Changing an antibody's interface with an archaeal histone

The target was a histone from unclassified Candidatus Altiarchaeales: MKMAELPLAPVERVMRNAGADRISIDAVKRAADEAELTIKRLTESAQRIANRDGRKTITSRDITLASRLIRVAEPCP

The starting antibody Fv, with its heavy (H:) and light (L:) chains each numbered sequentially, was: VH: EVKLEESGGGLVQPGGSMKLSCAASGFTIRNYVFNWVRQSPEKGLEWVAEIINGGDESAIYYAESVKERFTILRDDSKSSVYLQMNSLRAEDTGIYYCSRDDTLIPPILKGEFDVWGAGTTVTVSS VL: DIQMTQSPTSLSASVGETVTITCRTSENINNQLTWYQQKQGKSPQVLVYNANNLEDGVPSRFSGSGSGTQYSLKINSLQPEDFGTYYCQHDYSYPLTFGGGTKLEIK

Predicted structure:
Amino acid sequence: MKMAELPLAPVERVMRNAGADRISIDAVKRAADEAELTIKRLTESAQRIANRDGRKTITSRDITLASRLIRVAEPCP
Amino acid sequence: EVKLEESGGGLVQPGGSMKLSCAASGFTIRNYVFNWVRQSPEKGLEWVAEIINGGDESAIYYAESVKERFTILRDDSKSSVYLQMNSLRAEDTGIYYCSRDDTLIPPILKGEFDVWGAGTTVTVSS
Amino acid sequence: DIQMTQSPTSLSASVGETVTITCRTSENINNQLTWYQQKQGKSPQVLVYNANNLEDGVPSRFSGSGSGTQYSLKINSLQPEDFGTYYCQHDYSYPLTFGGGTKLEIK
């Protein structure tokens, strides 16, 4: 988690499309880190859902179910 | 305090129907997974059904022994989970527990039923 | 269905003894195993999750171990309050199944 795997340009483009005006490179890097953490947590939950159902392949339905569970498990400090 | 409380058990004849309720308090149930587990001297603890969430297409799973006879339901606005039991048989007799499943929630993914109610007894006899 | 075979079915032991309860599974469950303690007239309570992690508030004399298809619960220095029935459970795949239980009696 210390190094971003996501390319920064797409992350910056998403941020600009959401209404950001000026963005530092450090802010883009931090946003990429947070996005990667979200993907990791979605995948962990979705993989367990798929496995429990006897499947190895994660489907979009598994991700949808996972996204509903994760929001509760991430208290805002 | 997080708490689950089952109700609706009792005596019922074979072939009859019964609906169990599980009232949750101390937390918002919308994002949690729930299970019904029953217990009898003959079979011990037996998983009955699971409902992952109450969205458009809830993922719902049943033990083979109750499939097509039992229906698990949830109503997030009432903080409640239900088990509708039809075509009851003597083998369905037992204590029915409602439990919260903490097996799918990161980052830990504990793999445990972390909250259980005290149970409600169902007796199916003629 | 994954079969969960606990042994022994029952045992008697004296206060201060160390006991081990085992749970064998019919297929690899990737450490997705929970140990519960159930006291007479009560619902089950978690002792160990994910095979070897002690639940908060559980005494350190309890420990879990194992992997693959063989798992164990160890209770060091038995206390009178450890009397009850112990169950293993997997959450690897449907149906979620429990072991048959181990009844622990203190002499």
């Amino acid at each position: 988690m210390k190094m971003a795997e996501l390319p920064l340009a797409p992350v910056e483009r998403v941020m600009r499309n959401a209404g950001a005006d000026r963005i530092s490179i450090d802010a883009v890097k931090r946003a990429a880190d947070e996005a990667e953490l979200t993907i990791k947590r979605l995948t962990e939950s979705a993989q367990r859902i798929a496995n429990r159902d006897g499947r190895k392949t994660i489907t979009s339905r598994d991700i949808t179910l996972a996204s509903r569970l994760i929001r509760v498990a991430e208290p805002c400090p | 305090e997080v708490k689950l409380e089952e109700s609706g058990g009792g005596l019922v004849q074979p072939g009859g129907s019964m609906k169990l309720s599980c009232a949750a308090s101390g937390f918002t149930i919308r994002n949690y997974v729930f299970n019904w587990v029953r217990q009898s001297p003959e079979k011990g603890l037996e998983w009955v059904a699971e409902i992952i969430n109450g969205g458009d297409e809830s993922a719902i799973y049943y033990a083979e022994s109750v499939k097509e006879r039992f229906t698990i339901l949830r109503d997030d606005s009432k903080s409640s989970v239900y088990l509708q039991m039809n075509s009851l048989r003597a083998e369905d007799t037992g204590i029915y527990y409602c439990s919260r499943d903490d097996t799918l929630i990161p980052p830990i993914l504990k793999g445990e039923f972390d909250v259980w109610g005290a149970g409600t007894t169902v007796t199916v006899s003629s | 269905d994954i079969q969960m075979t606990q042994s022994p079915t029952s045992l008697s032991a004296s206060v201060g003894e160390t006991v081990t309860i085992t749970c064998r599974t019919s297929e690899n469950i990737n450490n997705q195993l929970t140990w519960y303690q159930q006291k007479q007239g009560k619902s089950p309570q978690v002792l160990v999750y994910n095979a070897n992690n002690l639940e908060d508030g559980v005494p350190s004399r309890f420990s879990g171990s194992g992997s693959g298809t063989q798992y164990s619960l160890k209770i060091n220095s038995l206390q009178p309050e450890d009397f009850g029935t112990y169950y293993c459970q997997h959450d690897y795949s449907y149906p979620l199944t429990f072991g048959g239980g181990t009844k622990l009696e203190i002499k």

Every structure and outcome here came from a model's prediction, not from an experiment.

1. We began with H:L104Q + L:Y92M. H:L104, in CDR-H3, lay against the target's R48, I49, R52 and L69 (target residues carry no prefix), and its backbone hydrogen-bonded to S45. L:Y92, in CDR-L3, only grazed N51 and R52. Under this pair of changes, interaction with the target was predicted to be disfavoured, so the starting design remained our baseline, the best so far. The variant could not be placed reliably. A polar amide may have suited the leucine's partly greasy site poorly, but the two changes were not separated.

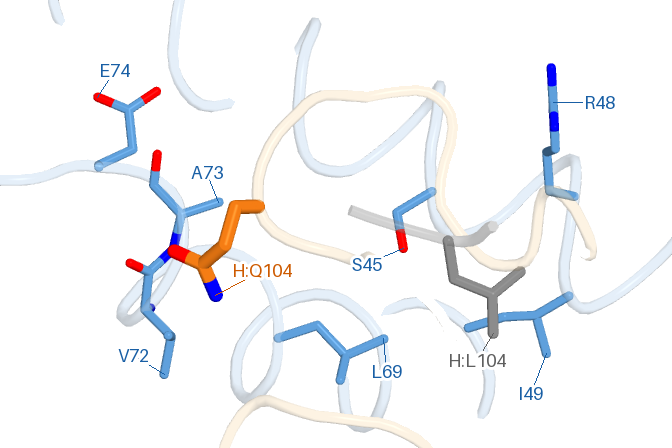
H:L104Q laid onto the earlier pose, with the old side chain gray, the new one orange and target residues, including S45, R48, I49 and L69, blue. In every panel, a dashed line is a polar contact in that particular model; the description keeps to bonds found in a majority of the models.

2. Next came H:Y32Q + H:P107F. The CDR-H1 tyrosine rested on V72, while the CDR-H3 proline hardly reached R41 and E44. By the model's reckoning, this variant was a stronger binder, and it became the baseline. H:Q32 hydrogen-bonded to R71, H:F107 spread over L37, T38 and R41, and H:D56 gained a salt bridge with R68. The ring plausibly covered surface that proline had left open, though either change could have brought the gain.

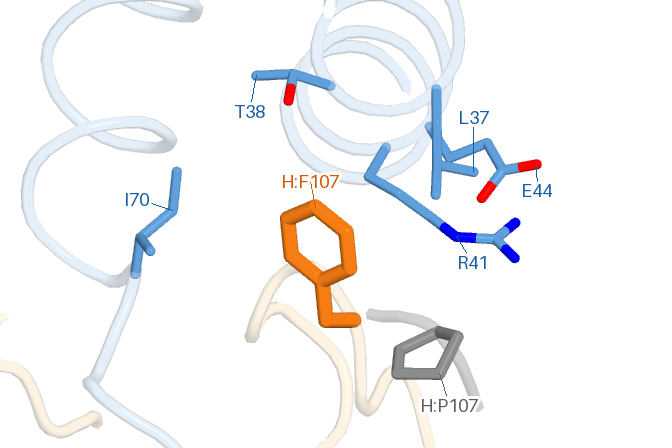
H:P107F with the target's L37, T38, R41, E44 and I70.

3. H:I52L rearranged a CDR-H2 side chain that leaned on L69. With that swap, predicted affinity fell steeply, and we kept isoleucine. The leucine scarcely met L69, and the salt bridge from H:D56 to R68 disappeared. These two side chains match in size and are both hydrophobic, so the position of the branch probably mattered to the fit.

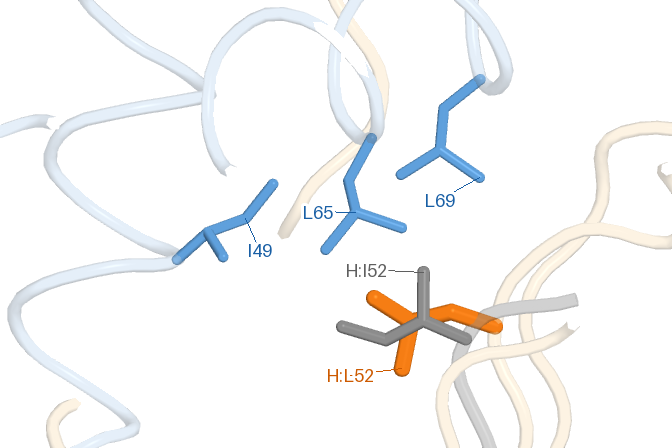
H:I52L with the target's I49, L65 and L69.

4. H:T103R replaced a CDR-H3 threonine that hydrogen-bonded to R52 and, through its backbone, to R48. With this change, computed binding came out stronger, and the arginine joined the baseline. The backbone bond survived, but H:R103 put a positive charge close to R52, which hardly explains a gain. The benefit may have arisen elsewhere: the H:G54 backbone now bonded to R68, and H:E57 settled against R61.

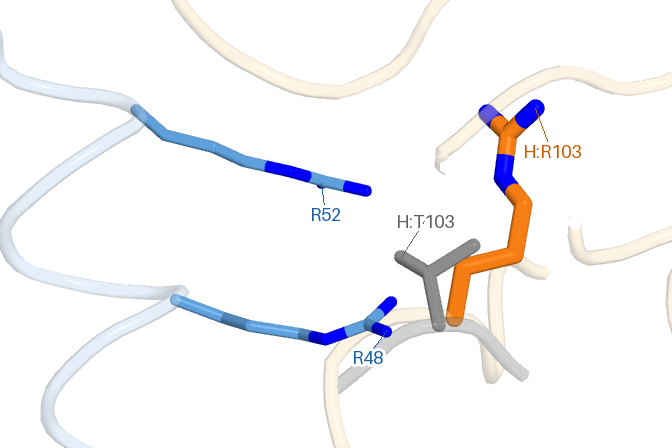
H:T103R with the target's R48 and R52.

5. H:D101F changed a CDR-H3 aspartate that formed a salt bridge with R52. Relative to the baseline, the variant was predicted to bind far worse, and it was dropped. No dependable structure of the complex emerged. The likely trouble was that an uncharged, bulky ring could not balance R52 as the carboxylate had.

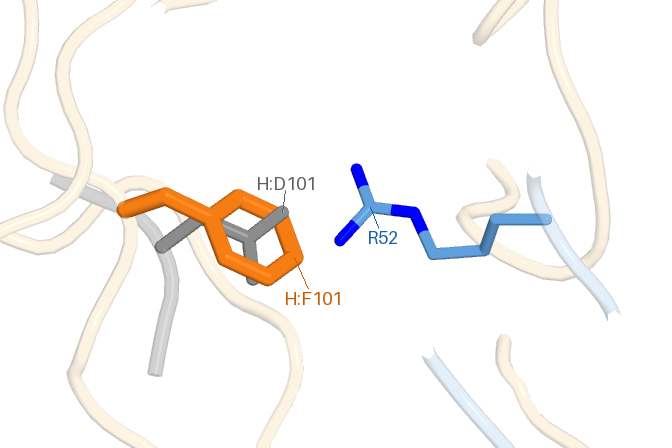
H:D101F with the target's R52.

6. In the light chain, we tried L:Q32W + L:Y92A. L:Q32, in CDR-L1, touched R48; L:Y92 by now lay on N51 and shared a backbone hydrogen bond with R52. The pair, we noted, left predicted affinity about where it was, and the baseline stood. Tryptophan still met R48, while alanine only brushed N51 and R52. Either the tyrosine's contacts were worth little, or the tryptophan made up for them.

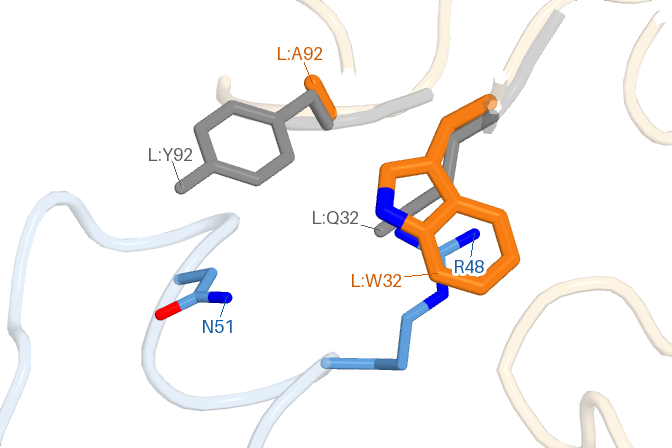
L:Q32W + L:Y92A with the target's R48 and N51.

7. This step combined H:Q32Y + L:Y94V. H:Q32 had come to make only faint contact with L69 and V72. L:Y94, in CDR-L3, pressed on R52 and D53 and bonded to R52 backbone to backbone. Under these changes, the modelled interaction was heavily disfavoured, and neither was kept. The restored H:Y32 touched and hydrogen-bonded to R71, but L:V94 retained only its contact against R52. Losing D53 and the backbone bond may have hurt, though this step alone could not divide the blame.

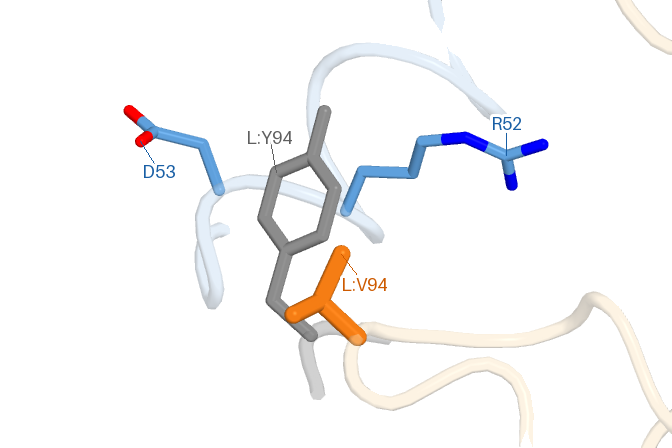
L:Y94V with the target's R52 and D53.

8. H:D101E + H:L104I altered both the aspartate paired with R52 and the leucine seated among R48, I49, R52 and L69. The model reckoned this a far weaker binder than the baseline, which stayed in place. It gave no trustworthy pose from which to read new contacts. Since charge and hydrophobicity were preserved, at least one of these positions seemed to need a particular length or shape.

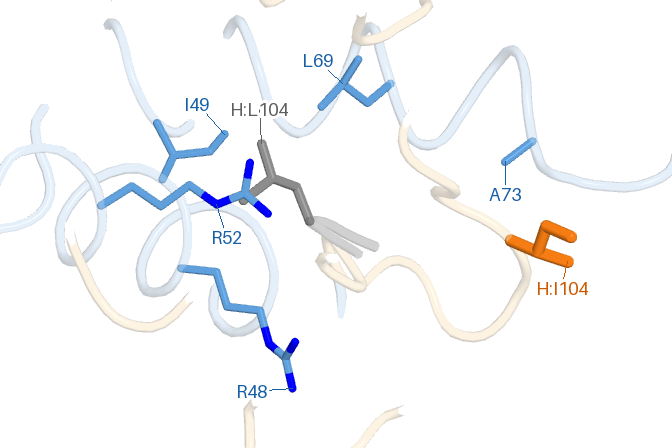
H:L104I laid onto the earlier pose, with the target's R48, I49, R52, L69 and A73.

9. Then came L:Y94V alone, removing the ring that lay on R52 and D53. In this case, predicted affinity decreased, and the tyrosine stayed. Valine held the backbone bond to R52 but no longer nestled against either residue, probably because it was too short. The drop was smaller than in step 7, suggesting that H:Q32Y had added to the cost there.

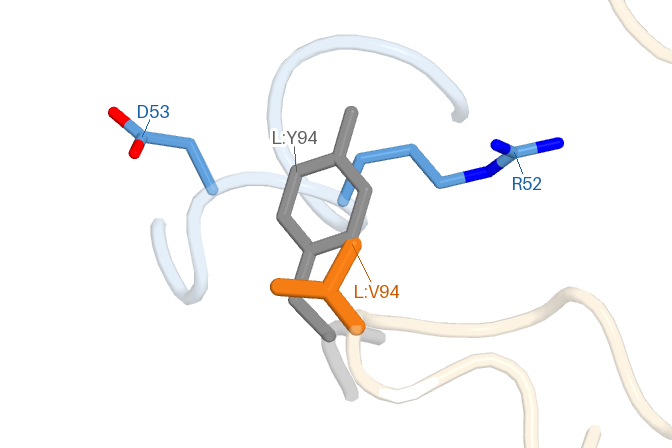
L:Y94V as a single change, with the target's R52 and D53.

10. H:D102R + L:Y94F changed a CDR-H3 aspartate with no lasting target contact, along with that same tyrosine on R52 and D53. With both, modelled binding came out stronger, giving us a new baseline. L:F94 kept the backbone bond and still lay against R52, though no longer against D53. H:R102 made no lasting contact either, while H:R30 gained a salt bridge with E74. The ring apparently sufficed without its hydroxyl, but contacts at the changed sites did not explain the gain, and neither change could claim it alone.

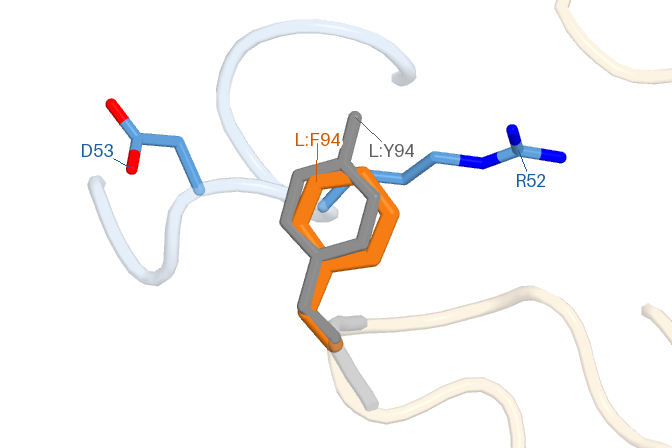
L:Y94F with the target's R52 and D53.

11. L:S93N + L:L96T fell within CDR-L3, where the serine skimmed N51 and R52 and the leucine sat against R52. Relative to the baseline, this pair was expected to bind far worse, and it was set aside. Neither new residue held a consistent contact, the pose shifted, and H:D101 lost its salt bridge with R52. Perhaps the leucine had helped hold R52 among its acidic partners, a job the smaller, polar threonine could not do, although the asparagine may also have contributed.

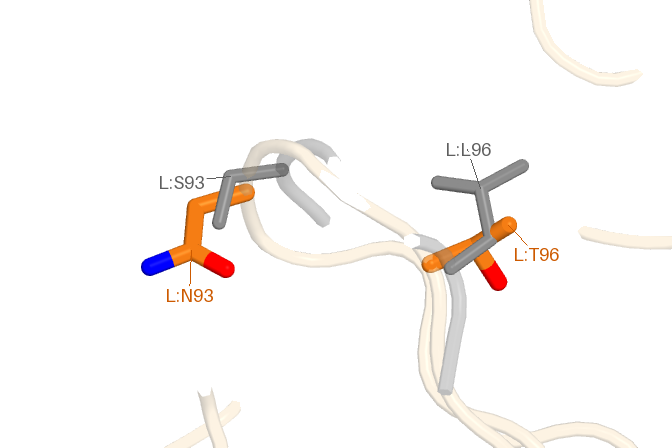
L:S93N + L:L96T, with the old binder laid onto the new pose and no target residue near enough to draw.

12. In the same loop, we tried L:Y92F + L:F94K. Both old residues made backbone bonds to R52, with L:Y92 resting on N51 and L:F94 on R52. We noted essentially no change in predicted affinity and kept the baseline. L:F92 stayed on N51 without its backbone bond, while L:K94 kept its own and formed a salt bridge with D53. That charge pair may have compensated for the lost ring, since lysine has a reach that valine lacks.

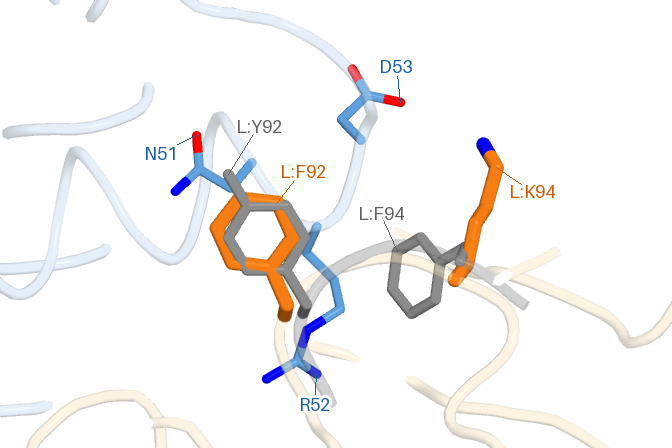
L:Y92F + L:F94K with the target's N51, R52 and D53.

13. H:P106D replaced a CDR-H3 proline lying against E44 and R48 on a target helix. Under this change, interaction was predicted to be strongly disfavoured, so proline remained. Aspartate did form a salt bridge with R48, but the proline's snug contacts went, as did the bridge from H:R30 to E74. Proline may have held the loop in shape, and an acid near E44 could have been repelled.

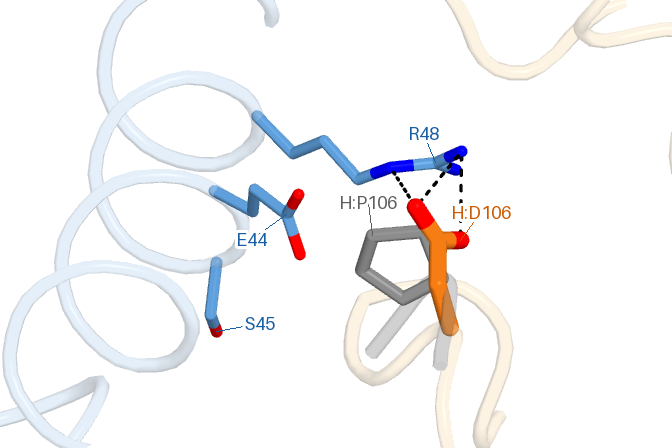
H:P106D with the target's E44, S45 and R48.

14. H:G54P changed a CDR-H2 glycine that just brushed R68. By the model's reckoning, the variant was a much weaker binder, and glycine stayed. Proline touched L65 and R68, but H:I52 lost contact with L65 and H:E57 with T64. Its constrained backbone probably distorted the loop at its neighbours' expense.

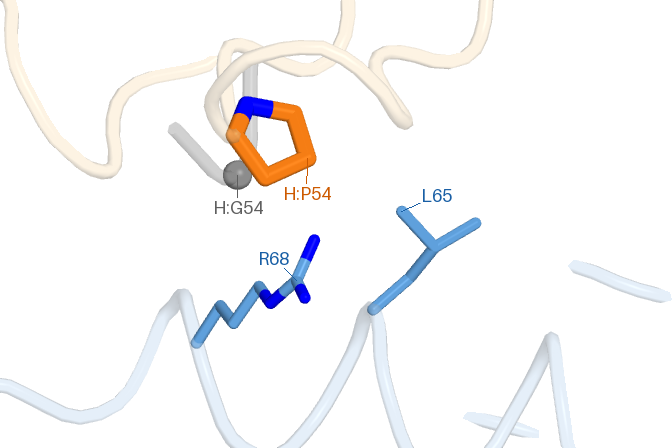
H:G54P with the target's L65 and R68.

15. H:T28Y + H:N31Q took us to CDR-H1, where the threonine had no regular target partner and the asparagine leaned on R68. Given these changes, expected affinity decreased, and neither was carried forward. H:Y28 reached E74 and P77, while H:Q31 stayed against R68 and hydrogen-bonded to the backbones of R68 and I70. Those additions did not explain the decline. The cost may have lain elsewhere, as H:L104 parted from L69 and H:E57 no longer rested on R61.

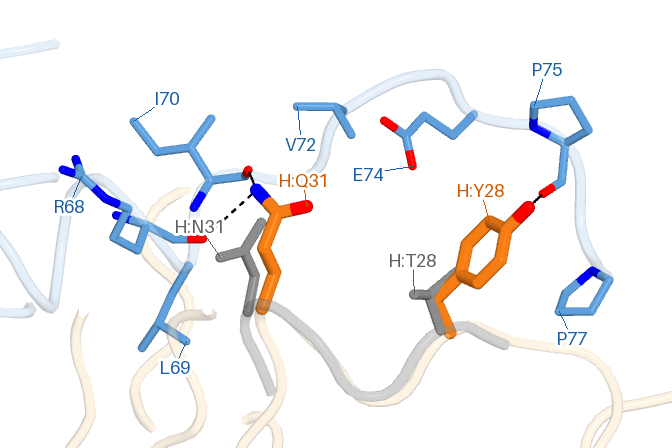
H:T28Y + H:N31Q with target residues including R68, I70, E74 and P77.

16. H:S58T added a methyl group to a CDR-H2 serine whose backbone hydrogen-bonded to R61. With threonine, computed binding came out about equal to the baseline, which we kept. The same bond persisted, presumably because it depended little on the side chain. The bridge from H:R30 to E74 vanished without evident cost, suggesting that it contributed little.

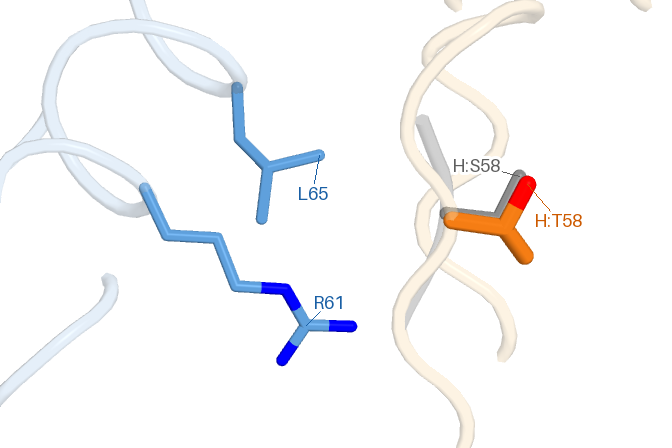
H:S58T with the target's R61 and L65.

The best design overall was the baseline from step 10, carrying H:Y32Q + H:D102R + H:T103R + H:P107F + L:Y94F. It was predicted to bind far better than the start, with moderate confidence in its modelled interface.

Its sequence was: VH: EVKLEESGGGLVQPGGSMKLSCAASGFTIRNQVFNWVRQSPEKGLEWVAEIINGGDESAIYYAESVKERFTILRDDSKSSVYLQMNSLRAEDTGIYYCSRDRRLIPFILKGEFDVWGAGTTVTVSS VL: DIQMTQSPTSLSASVGETVTITCRTSENINNQLTWYQQKQGKSPQVLVYNANNLEDGVPSRFSGSGSGTQYSLKINSLQPEDFGTYYCQHDYSFPLTFGGGTKLEIK

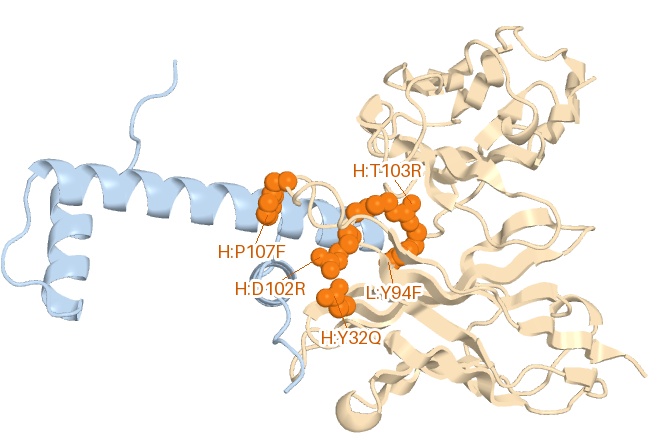
The whole final complex, with the target pale blue, the binder pale orange and the side chains that differ from the start as orange spheres.

So what did this histone want from a binder? The predictions favoured enclosing R52 with acids at H:E50, H:D101 and L:D91, and with hydrophobic side chains at H:L104, L:F94 and L:L96. At L:94 they favoured reach: an aromatic ring served, and lysine paired with D53 was tolerated in a double change. Along the helices, they favoured closely fitted nonpolar residues, with H:I52 and H:L104 on I49 and L69, and H:P106 on E44 and R48. The acids H:D56 and H:E57 met R68 and R61. Arginine at H:103 helped on its own, whereas H:Q32 with H:F107, and H:R102 with L:F94, earned their places as pairs.

The predictions argued against valine at L:94, proline at H:54, aspartate at H:106 and even leucine at H:52. Every variant that altered H:D101, H:L104 or L:L96 also fared worse, though only H:D101 was changed alone. Above all, they favoured preserving the fit around R52 and the helices over adding hydrogen bonds or salt bridges at its expense.